An aspartate on a short helix sits in the middle of our site, with a tryptophan nearby and a glycine-rich loop just beyond. It belongs to a ComEA family DNA-binding protein from Mycobacteriales, and our binder was a nanobody. Every structure here was modelled, and every verdict on binding was a prediction from the modelled interface, never a measurement.

Here is the target: DDGEQIGVGLAPVPGQPPVLGSSVAAGSTPAPKPPPGPGAAKAKPKTGDAVDLNTATVQELDALPGVGPVTAAAIVAWRQTNGRFTSVDQLADVEGIGPARLEKLRALVRV

And the starting nanobody, numbered sequentially along its chain: QVQLQESGGGLVQAGGSLRLSCAASGNIDRIFRAGWYRQAPGKERELVAGIGSYGTTKYADSVKGRFTISRDNAKNTVYLQMNSLKPEDTAVYYCAVTPNGGSYSPGEFQYWGQGTQVTVSS

This is the structural model for those sequences.
């Protein structure tokens, strides 16, 4: 409606910056967007590219399928409390991870 | 089907100890998570302690330092050691297990014991 109706509506269309009064250089950007691929199956990383449970950040863990920010934080909290993961199976004790999710994660993580 | 047999409840003086046991029998593949819940009259059932497949434990704040949950996978049995008991620990205690639940929400538990009364007198 009014006030903050749009939030911070002063920005022009992002990525459309040609004419540049007091600010943006004439950085044009190419048209950018890959369309959101509908269900394009991305190859998951192979075992060598798997996410390391003992060094991964919450952000890296959050990117795993079925792992949101709460579960990612729980994985990090588990290793802080219990030391390091010595087996992928120990994800079973992390709240938010049941057996079905553990099986889906096995190919995507390592210790 | 799976049945849970609870034992170890009873009457005890404040400051005393009890050990609850919960033996699972029947056609159960495994205990993926187990917990002890309690319910006092007029109150909601609350998680007291939980334990995962690899021994990670969780405790209600009101019992930390006094209660210890453990499990013996060879016997499909879960234990709750209750020390330094207080009158406010008086409740019916329920064992719950799940072969597949990922959390300690009560809806994640497929099997429940009938409950055992614990009464702590002052």
């Amino acid at each position: 409606d009014d006030g903050e109706q749009i939030g911070v509506g002063l920005a022009p269309v992002p990525g459309q910056p040609p004419v540049l009064g007091s600010s943006v250089a004439a950085g044009s950007t190419p048209a950018p967007k890959p369309p959101p691929g509908p269900g394009a199956a991305k190859a998951k990383p192979k075992t060598g590219d798997a996410v390391d449970l003992n060094t991964a950040t919450v952000q890296e863990l959050d990117a795993l399928p079925g792992v949101g920010p709460v579960t990612a934080a729980a994985i990090v909290a588990w290793r802080q409390t219990n030391g390091r993961f010595t087996s992928v199976d120990q994800l079973a004790d992390v709240e938010g991870i049941g057996p079905a999710r553990l099986e889906k994660l096995r190919a995507l993580v390592r210790v | 089907q799976v049945q849970l047999q609870e034992s170890g409840g009873g009457l005890v003086q404040a400051g005393g100890s009890l050990r609850l046991s919960c033996a699972a029998s029947g056609n159960i593949d495994r205990i993926f998570r187990a917990g002890w819940y309690r319910q006092a009259p007029g109150k909601e059932r609350e998680l007291v302690a939980g334990i995962g497949s690899y021994g990670t434990t969780k405790y209600a704040d009101s019992v930390k330092g006094r209660f210890t949950i453990s499990r013996d996978n060879a016997k499909n049995t879960v234990y709750l050691q209750m020390n330094s008991l207080k009158p406010e620990d008086t409740a019916v205690y329920y064992c719950a297990v799940t072969p597949n639940g990922g959390s300690y929400s009560p809806g994640e538990f497929q099997y429940w014991g009938q409950g055992t009364q614990v009464t702590v007198s002052s």

That aspartate was the target's Asp93, and the nanobody's CDR2 gathered around it. CDR1 faced the target from Ala92 to Pro99, while CDR3 followed its loop from Glu95 onward. The binder's Lys58 formed a salt bridge with that glutamate. All substitutions were in the nanobody, each mutant being built on the running best.

We begin in CDR2 with p.Thr56Gln. The threonine hydrogen-bonded to the target's Trp78 and Asp93 and rested against the aspartate. Against the target, this variant was predicted to perform far worse than the starting design. No reliable pose emerged; glutamine was probably too long to replace that closely held hydroxyl.

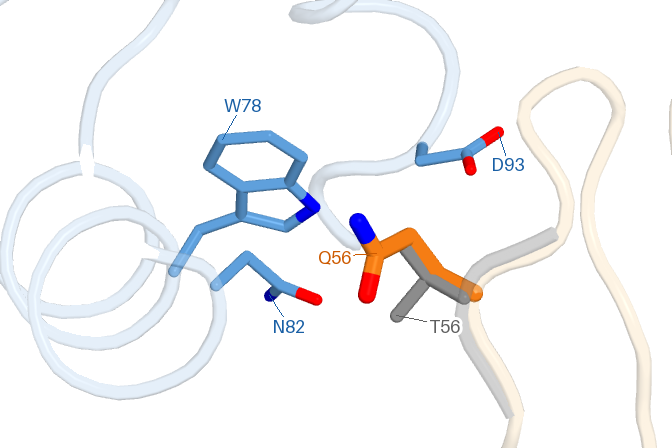
Here p.Thr56Gln is overlaid on the earlier pose near Trp78 and Asp93, with the old side chain gray, the new one orange and target residues blue. In every panel, a dashed line is a polar contact in that particular model; the discussion ignores those that don't recur across predictions.

Nearby, p.Ser53Asp replaced a serine whose backbone hydrogen-bonded to the target's Asp93. In this binder, the substitution impaired predicted binding. The backbone bond survived, but the binder's Tyr54 lost its packing against Asp93, perhaps because neighbouring negative charges repelled each other.

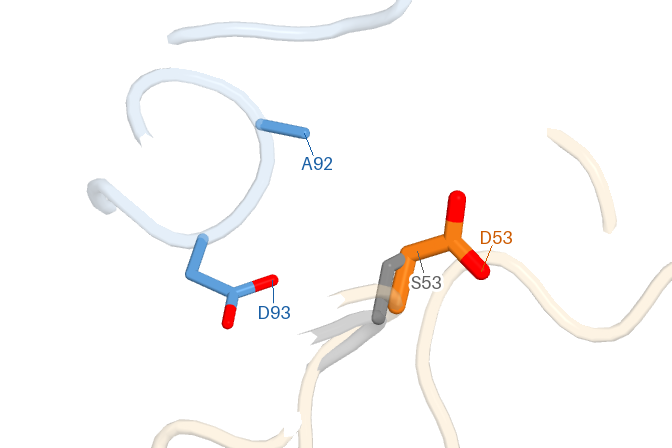
This is p.Ser53Asp beside the target's Ala92 and Asp93.

Over in CDR3, p.Tyr104Ile changed a tyrosine that lay against the target's Glu95 and bonded to it through the backbone. Benchmarked against the running best, it ranked far lower for predicted binding. The complex could not be modelled with confidence. Presumably a branched side chain could not stand in for the flat ring.

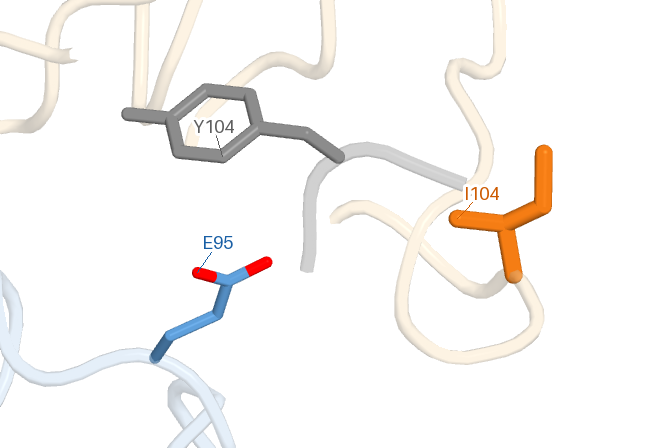
The overlay places p.Tyr104Ile on the earlier pose, by the target's Glu95.

Then came p.Gly52Ala, at a CDR2 glycine that only grazed the target's Asp93. Computed binding strength seemed higher, and this became the running best. The new methyl group settled against Asp93, probably filling a small gap. The gain came even though the binder's Ser103 lost its packing, and Tyr104 its backbone bond, with the target's Glu95.

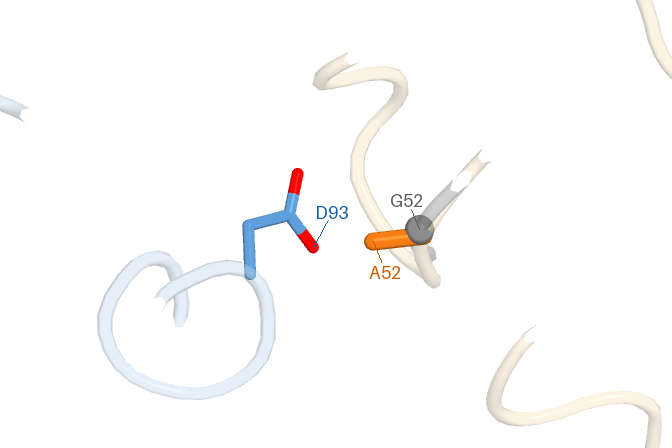
We see p.Gly52Ala next to the target's Asp93.

Now consider p.Phe32Ser/p.Arg33Leu/p.Gly55Arg. In CDR1, Phe32 covered the target's Ala92, Gly98 and Pro99, and Arg33 hydrogen-bonded to the backbone of Ala92 and Val94; in CDR2, the backbone of Gly55 bonded to Asp93. In the model, this looked like a far worse binder. It had no dependable pose. Losing both ring and guanidinium could explain that, though no single substitution could be blamed.

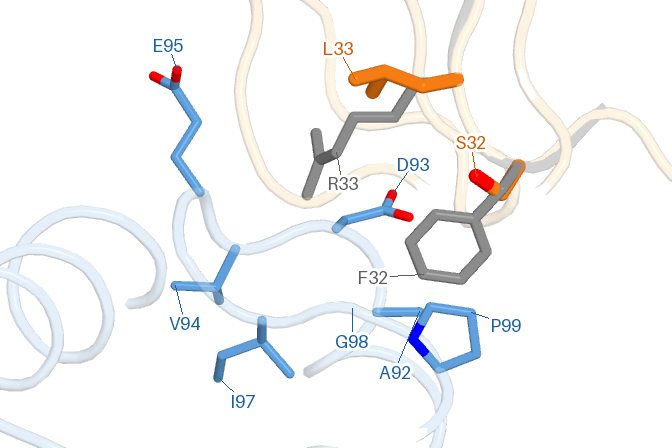
On the earlier pose, p.Phe32Ser/p.Arg33Leu faces the target stretch from Ala92 to Pro99.

In CDR3, p.Gly102Ala altered a glycine joined to the target's Gly96 by a backbone-to-backbone hydrogen bond. The prediction was that it probably bound more strongly, so it was carried forward. Alanine kept the bond and added packing against the target's Gly96 and Ile97. A glycine-rich loop leaves its backbone exposed, which likely let the methyl group come close.

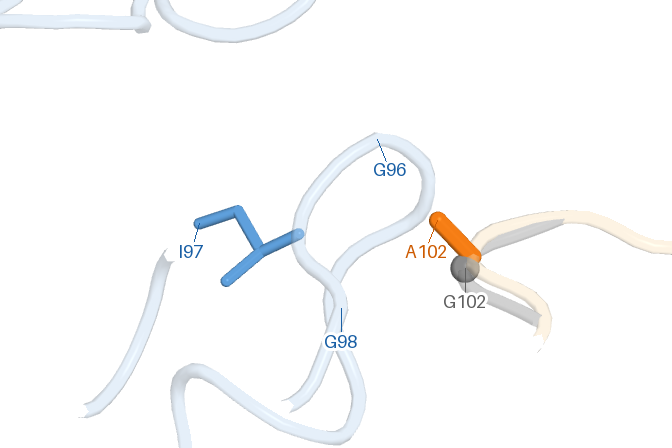
Here p.Gly102Ala lies by the target's Gly96, Ile97 and Gly98.

With p.Phe32Trp we return to the ring covering the target's Ala92, Gly98 and Pro99. This variant was predicted to perform on par with the running best and was not kept. Tryptophan held the same contacts and hydrogen-bonded to the backbone of the target's Ile97. Why that brought no gain was unclear.

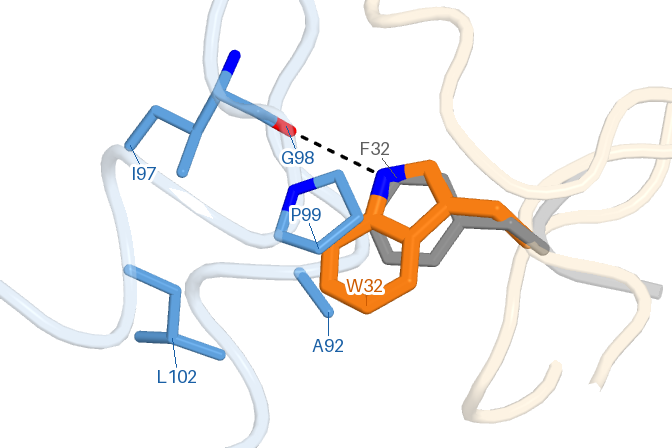
This is p.Phe32Trp among the target's Ala92, Ile97, Gly98 and Pro99.

The substitution p.Gly55His took up the CDR2 glycine whose backbone bonded to the target's Asp93. It had essentially no effect on predicted binding, and glycine stayed. The bond persisted and the imidazole added no contact, suggesting that the main chain did the work.

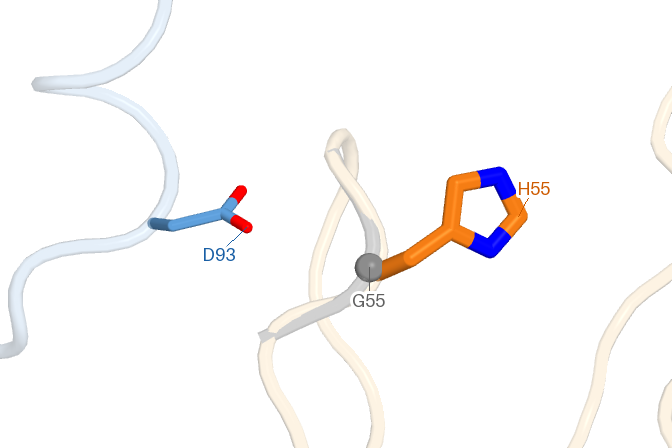
We see p.Gly55His near the target's Asp93.

What about p.Arg33Lys? The arginine donated hydrogen bonds to the target backbone at Ala92 and Val94. Set against the running best, the variant ranked far lower in predicted binding. Lysine reached Ala92 but lost Val94. Charge alone was apparently insufficient: a broad guanidinium can span backbone carbonyls in a way that a shorter amine cannot.

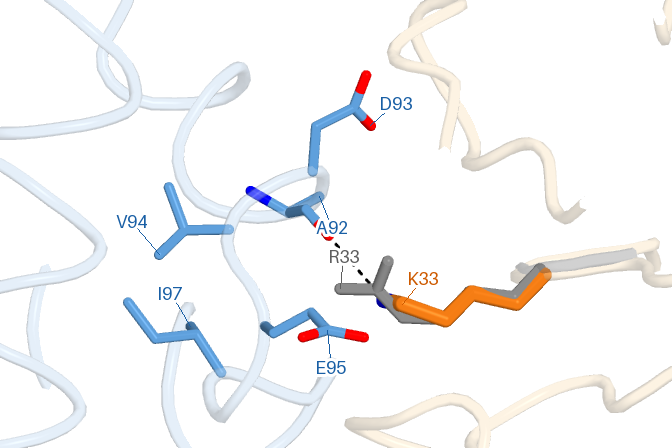
Here p.Arg33Lys faces the target's Ala92, Val94 and Ile97.

In CDR2, p.Tyr54Phe removed the hydroxyl from a residue lying along the target's Asp89, Ala92 and Asp93, its backbone bonded to Asp93. Modelled binding strength seemed level with the running best, which kept its tyrosine. Phenylalanine preserved all those contacts, so the hydroxyl appeared dispensable.

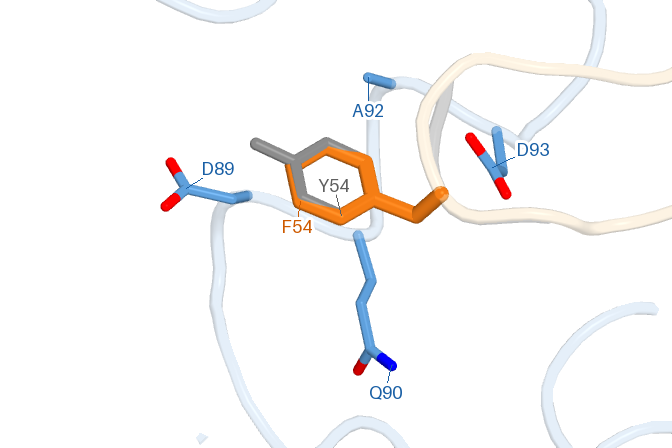
This is p.Tyr54Phe along the target's Asp89, Ala92 and Asp93.

Next was p.Phe32Trp/p.Gly55His/p.Ser103Thr. Phe32 covered the target's Ala92, Gly98 and Pro99, Gly55 bonded to Asp93, and CDR3's Ser103 brushed Glu95. The variant looked like a better binder in the prediction and became the running best. Trp32 bonded to the target's Ile97 backbone and also reached Leu102, while the binder's Arg33 gained its own bond to that backbone. His55 kept the Asp93 bond, and Thr103 only skimmed the target's Glu95 and Gly96. Tryptophan and histidine had each been neutral alone and threonine was never isolated, so credit went to the combination.

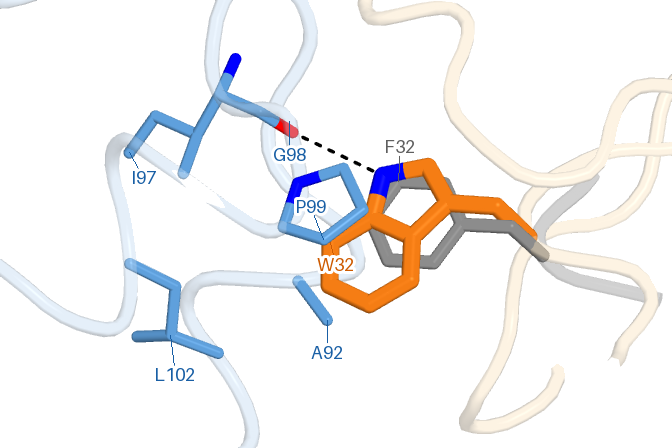
From this mutant, p.Phe32Trp is shown with the target's Ala92, Ile97, Pro99 and Leu102.

The mutant p.Arg30Tyr/p.Trp32Phe/p.Ala52Tyr changed a CDR1 arginine resting on the target's Pro99, the tryptophan spanning Ala92 to Leu102, and the alanine against Asp93. It was expected to bind far less strongly. Its placement was uncertain. Phenylalanine had served before, so crowding by tyrosine at binder position 52 was a plausible, unproven cause.

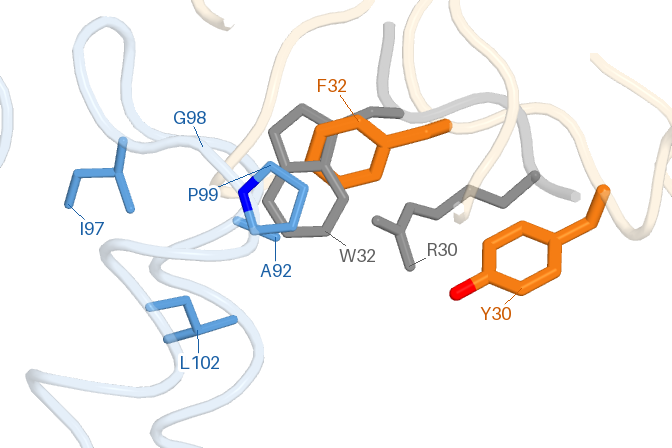
The earlier pose carries p.Arg30Tyr/p.Trp32Phe near the target's Gly98, Pro99 and Leu102.

In p.Arg33Thr/p.Tyr54Phe/p.Ala102Asp, the outgoing arginine bonded to the target backbone at Ala92, Val94 and Ile97, the tyrosine lined the Asp93 helix, and the alanine met Gly96 and Ile97. Its predicted performance was far below the running best. No trustworthy pose was found. Since Phe54 had been tolerated alone, suspicion fell on losing arginine, on pressing a carboxylate against the loop, or on both.

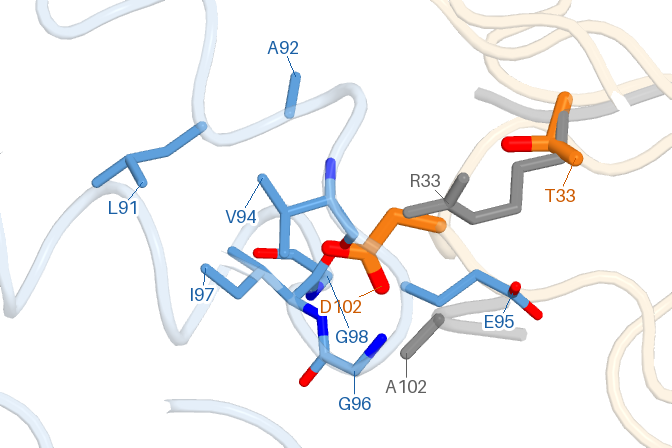
Overlaid on the earlier pose, p.Arg33Thr/p.Ala102Asp faces the target's Ala92, Val94, Gly96 and Ile97.

Back in CDR3, p.Asn100Asp replaced an asparagine leaning on the target's Pro99. The substitution left predicted binding about unchanged and was not retained. Aspartate leaned there too, suggesting that shape mattered more than charge.

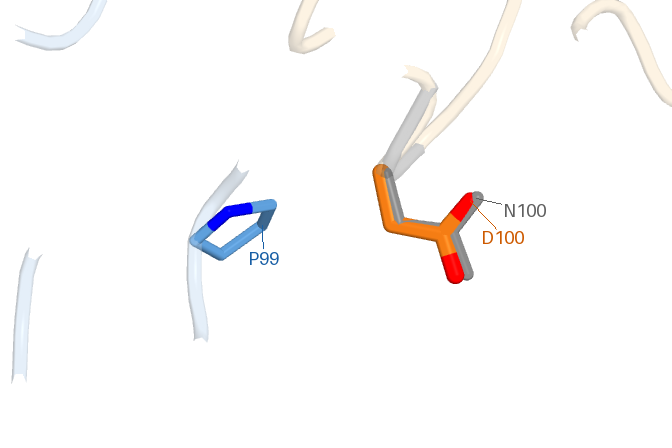
We see p.Asn100Asp beside the target's Pro99.

Then p.Ala52Gly/p.Ser53Gly/p.Ala102Gly trimmed the CDR2 residues meeting the target's Asp93 and the CDR3 alanine against Gly96 and Ile97. Compared with the running best, it ranked far lower for computed binding. The backbone bonds at binder positions 53 and 102 remained, but the methyl packing went. The binder's Arg30 also left the target's Pro99, and Arg33 lost Ile97. This fitted the earlier alanine gains, though extra flexibility may have contributed.

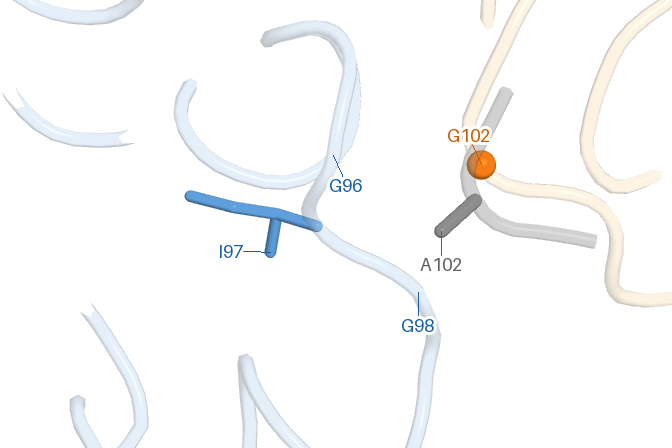
From this mutant, p.Ala102Gly is shown by the target's Gly96, Ile97 and Gly98.

With p.Thr56Val, a methyl replaced the hydroxyl of the threonine bonded to the target's Trp78 and Asp93. Predicted binding strength seemed far lower. Valine kept the packing and backbone bond with Asp93 but lost the side-chain hydrogen bonds. Taken with glutamine, this suggested a need for both small size and a hydroxyl.

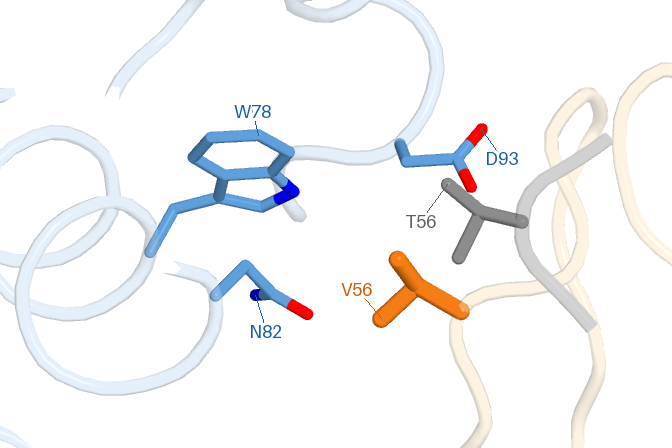
Here p.Thr56Val sits near the target's Trp78, Asn82 and Asp93.

The mutant p.Arg30Tyr/p.Pro99Tyr/p.Asn100Asp surrounded the target's Pro99, which Arg30 and Asn100 leaned on and the binder's own Pro99, in CDR3, hardly reached. It looked like a worse binder in the model. The pose shifted: Tyr30 found no stable contact, Tyr99 stayed marginal, Asp100 kept its packing, and Arg33 lost the target's Ile97. Aspartate had been neutral alone, which pointed toward one or both tyrosines.

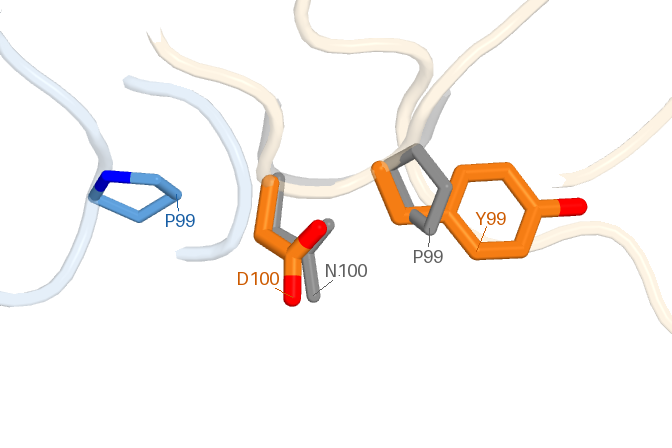
With the old binder laid onto the new pose, p.Pro99Tyr/p.Asn100Asp appears by the target's Pro99.

Take p.Trp32Leu, where the indole covered the target's Ala92, Gly98, Pro99 and Leu102 and bonded to Ile97. By the prediction, it probably bound far less strongly. Leucine retained only Pro99. The binder's Arg30 lost the target's Pro99, Arg33 traded Ile97 for the Asp93 backbone, Tyr54 traded Ala92 for Gln90, and Tyr104 regained its Glu95 bond. This patch apparently needed a broad aromatic face.

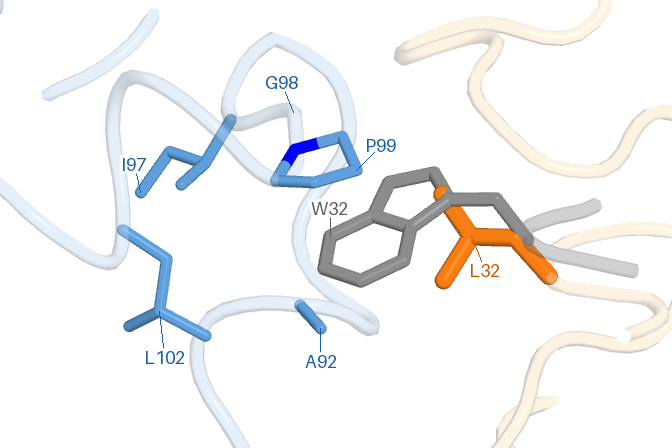
This is p.Trp32Leu among the target's Ala92, Gly98, Pro99 and Leu102.

The overall best therefore carried p.Phe32Trp/p.Gly52Ala/p.Gly55His/p.Gly102Ala/p.Ser103Thr. It had a confidently modelled interface and was predicted to bind far better than the start.

Here is its sequence: QVQLQESGGGLVQAGGSLRLSCAASGNIDRIWRAGWYRQAPGKERELVAGIASYHTTKYADSVKGRFTISRDNAKNTVYLQMNSLKPEDTAVYYCAVTPNGATYSPGEFQYWGQGTQVTVSS

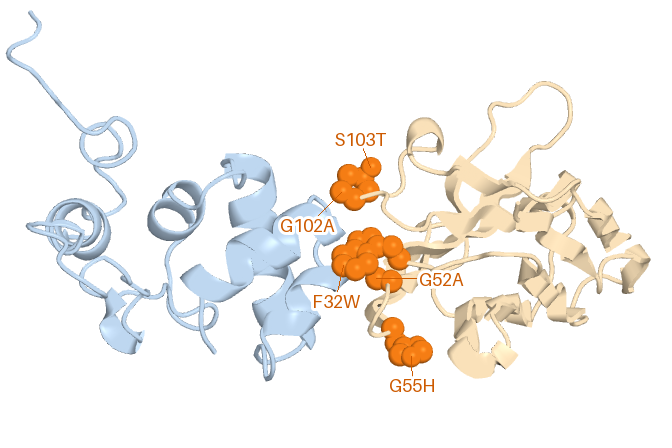
The whole final complex shows the target pale blue, the binder pale orange and the side chains that differ from the start as orange spheres.

So what did this target want? Around its Asp93, the predictions favored backbone hydrogen bonds from binder positions 53 to 56, alanine at 52, and threonine at 56, whose hydroxyl also reached the target's Trp78. Along the target stretch from Ala92 to Leu102, they favored arginine at binder position 33 to engage exposed backbone, an aromatic ring at 32, and alanine at 102. Beside the target's Glu95, they favored tyrosine at 104; the Lys58 salt bridge persisted but was never tested.

There was some latitude for phenylalanine at binder position 54, histidine at 55 and aspartate at 100. The things to avoid, by these predictions, were a negative charge at 53, stripping the alanines back to glycine, aliphatic replacements for the rings at 32 and 104, and even close look-alikes for Arg33 and Thr56.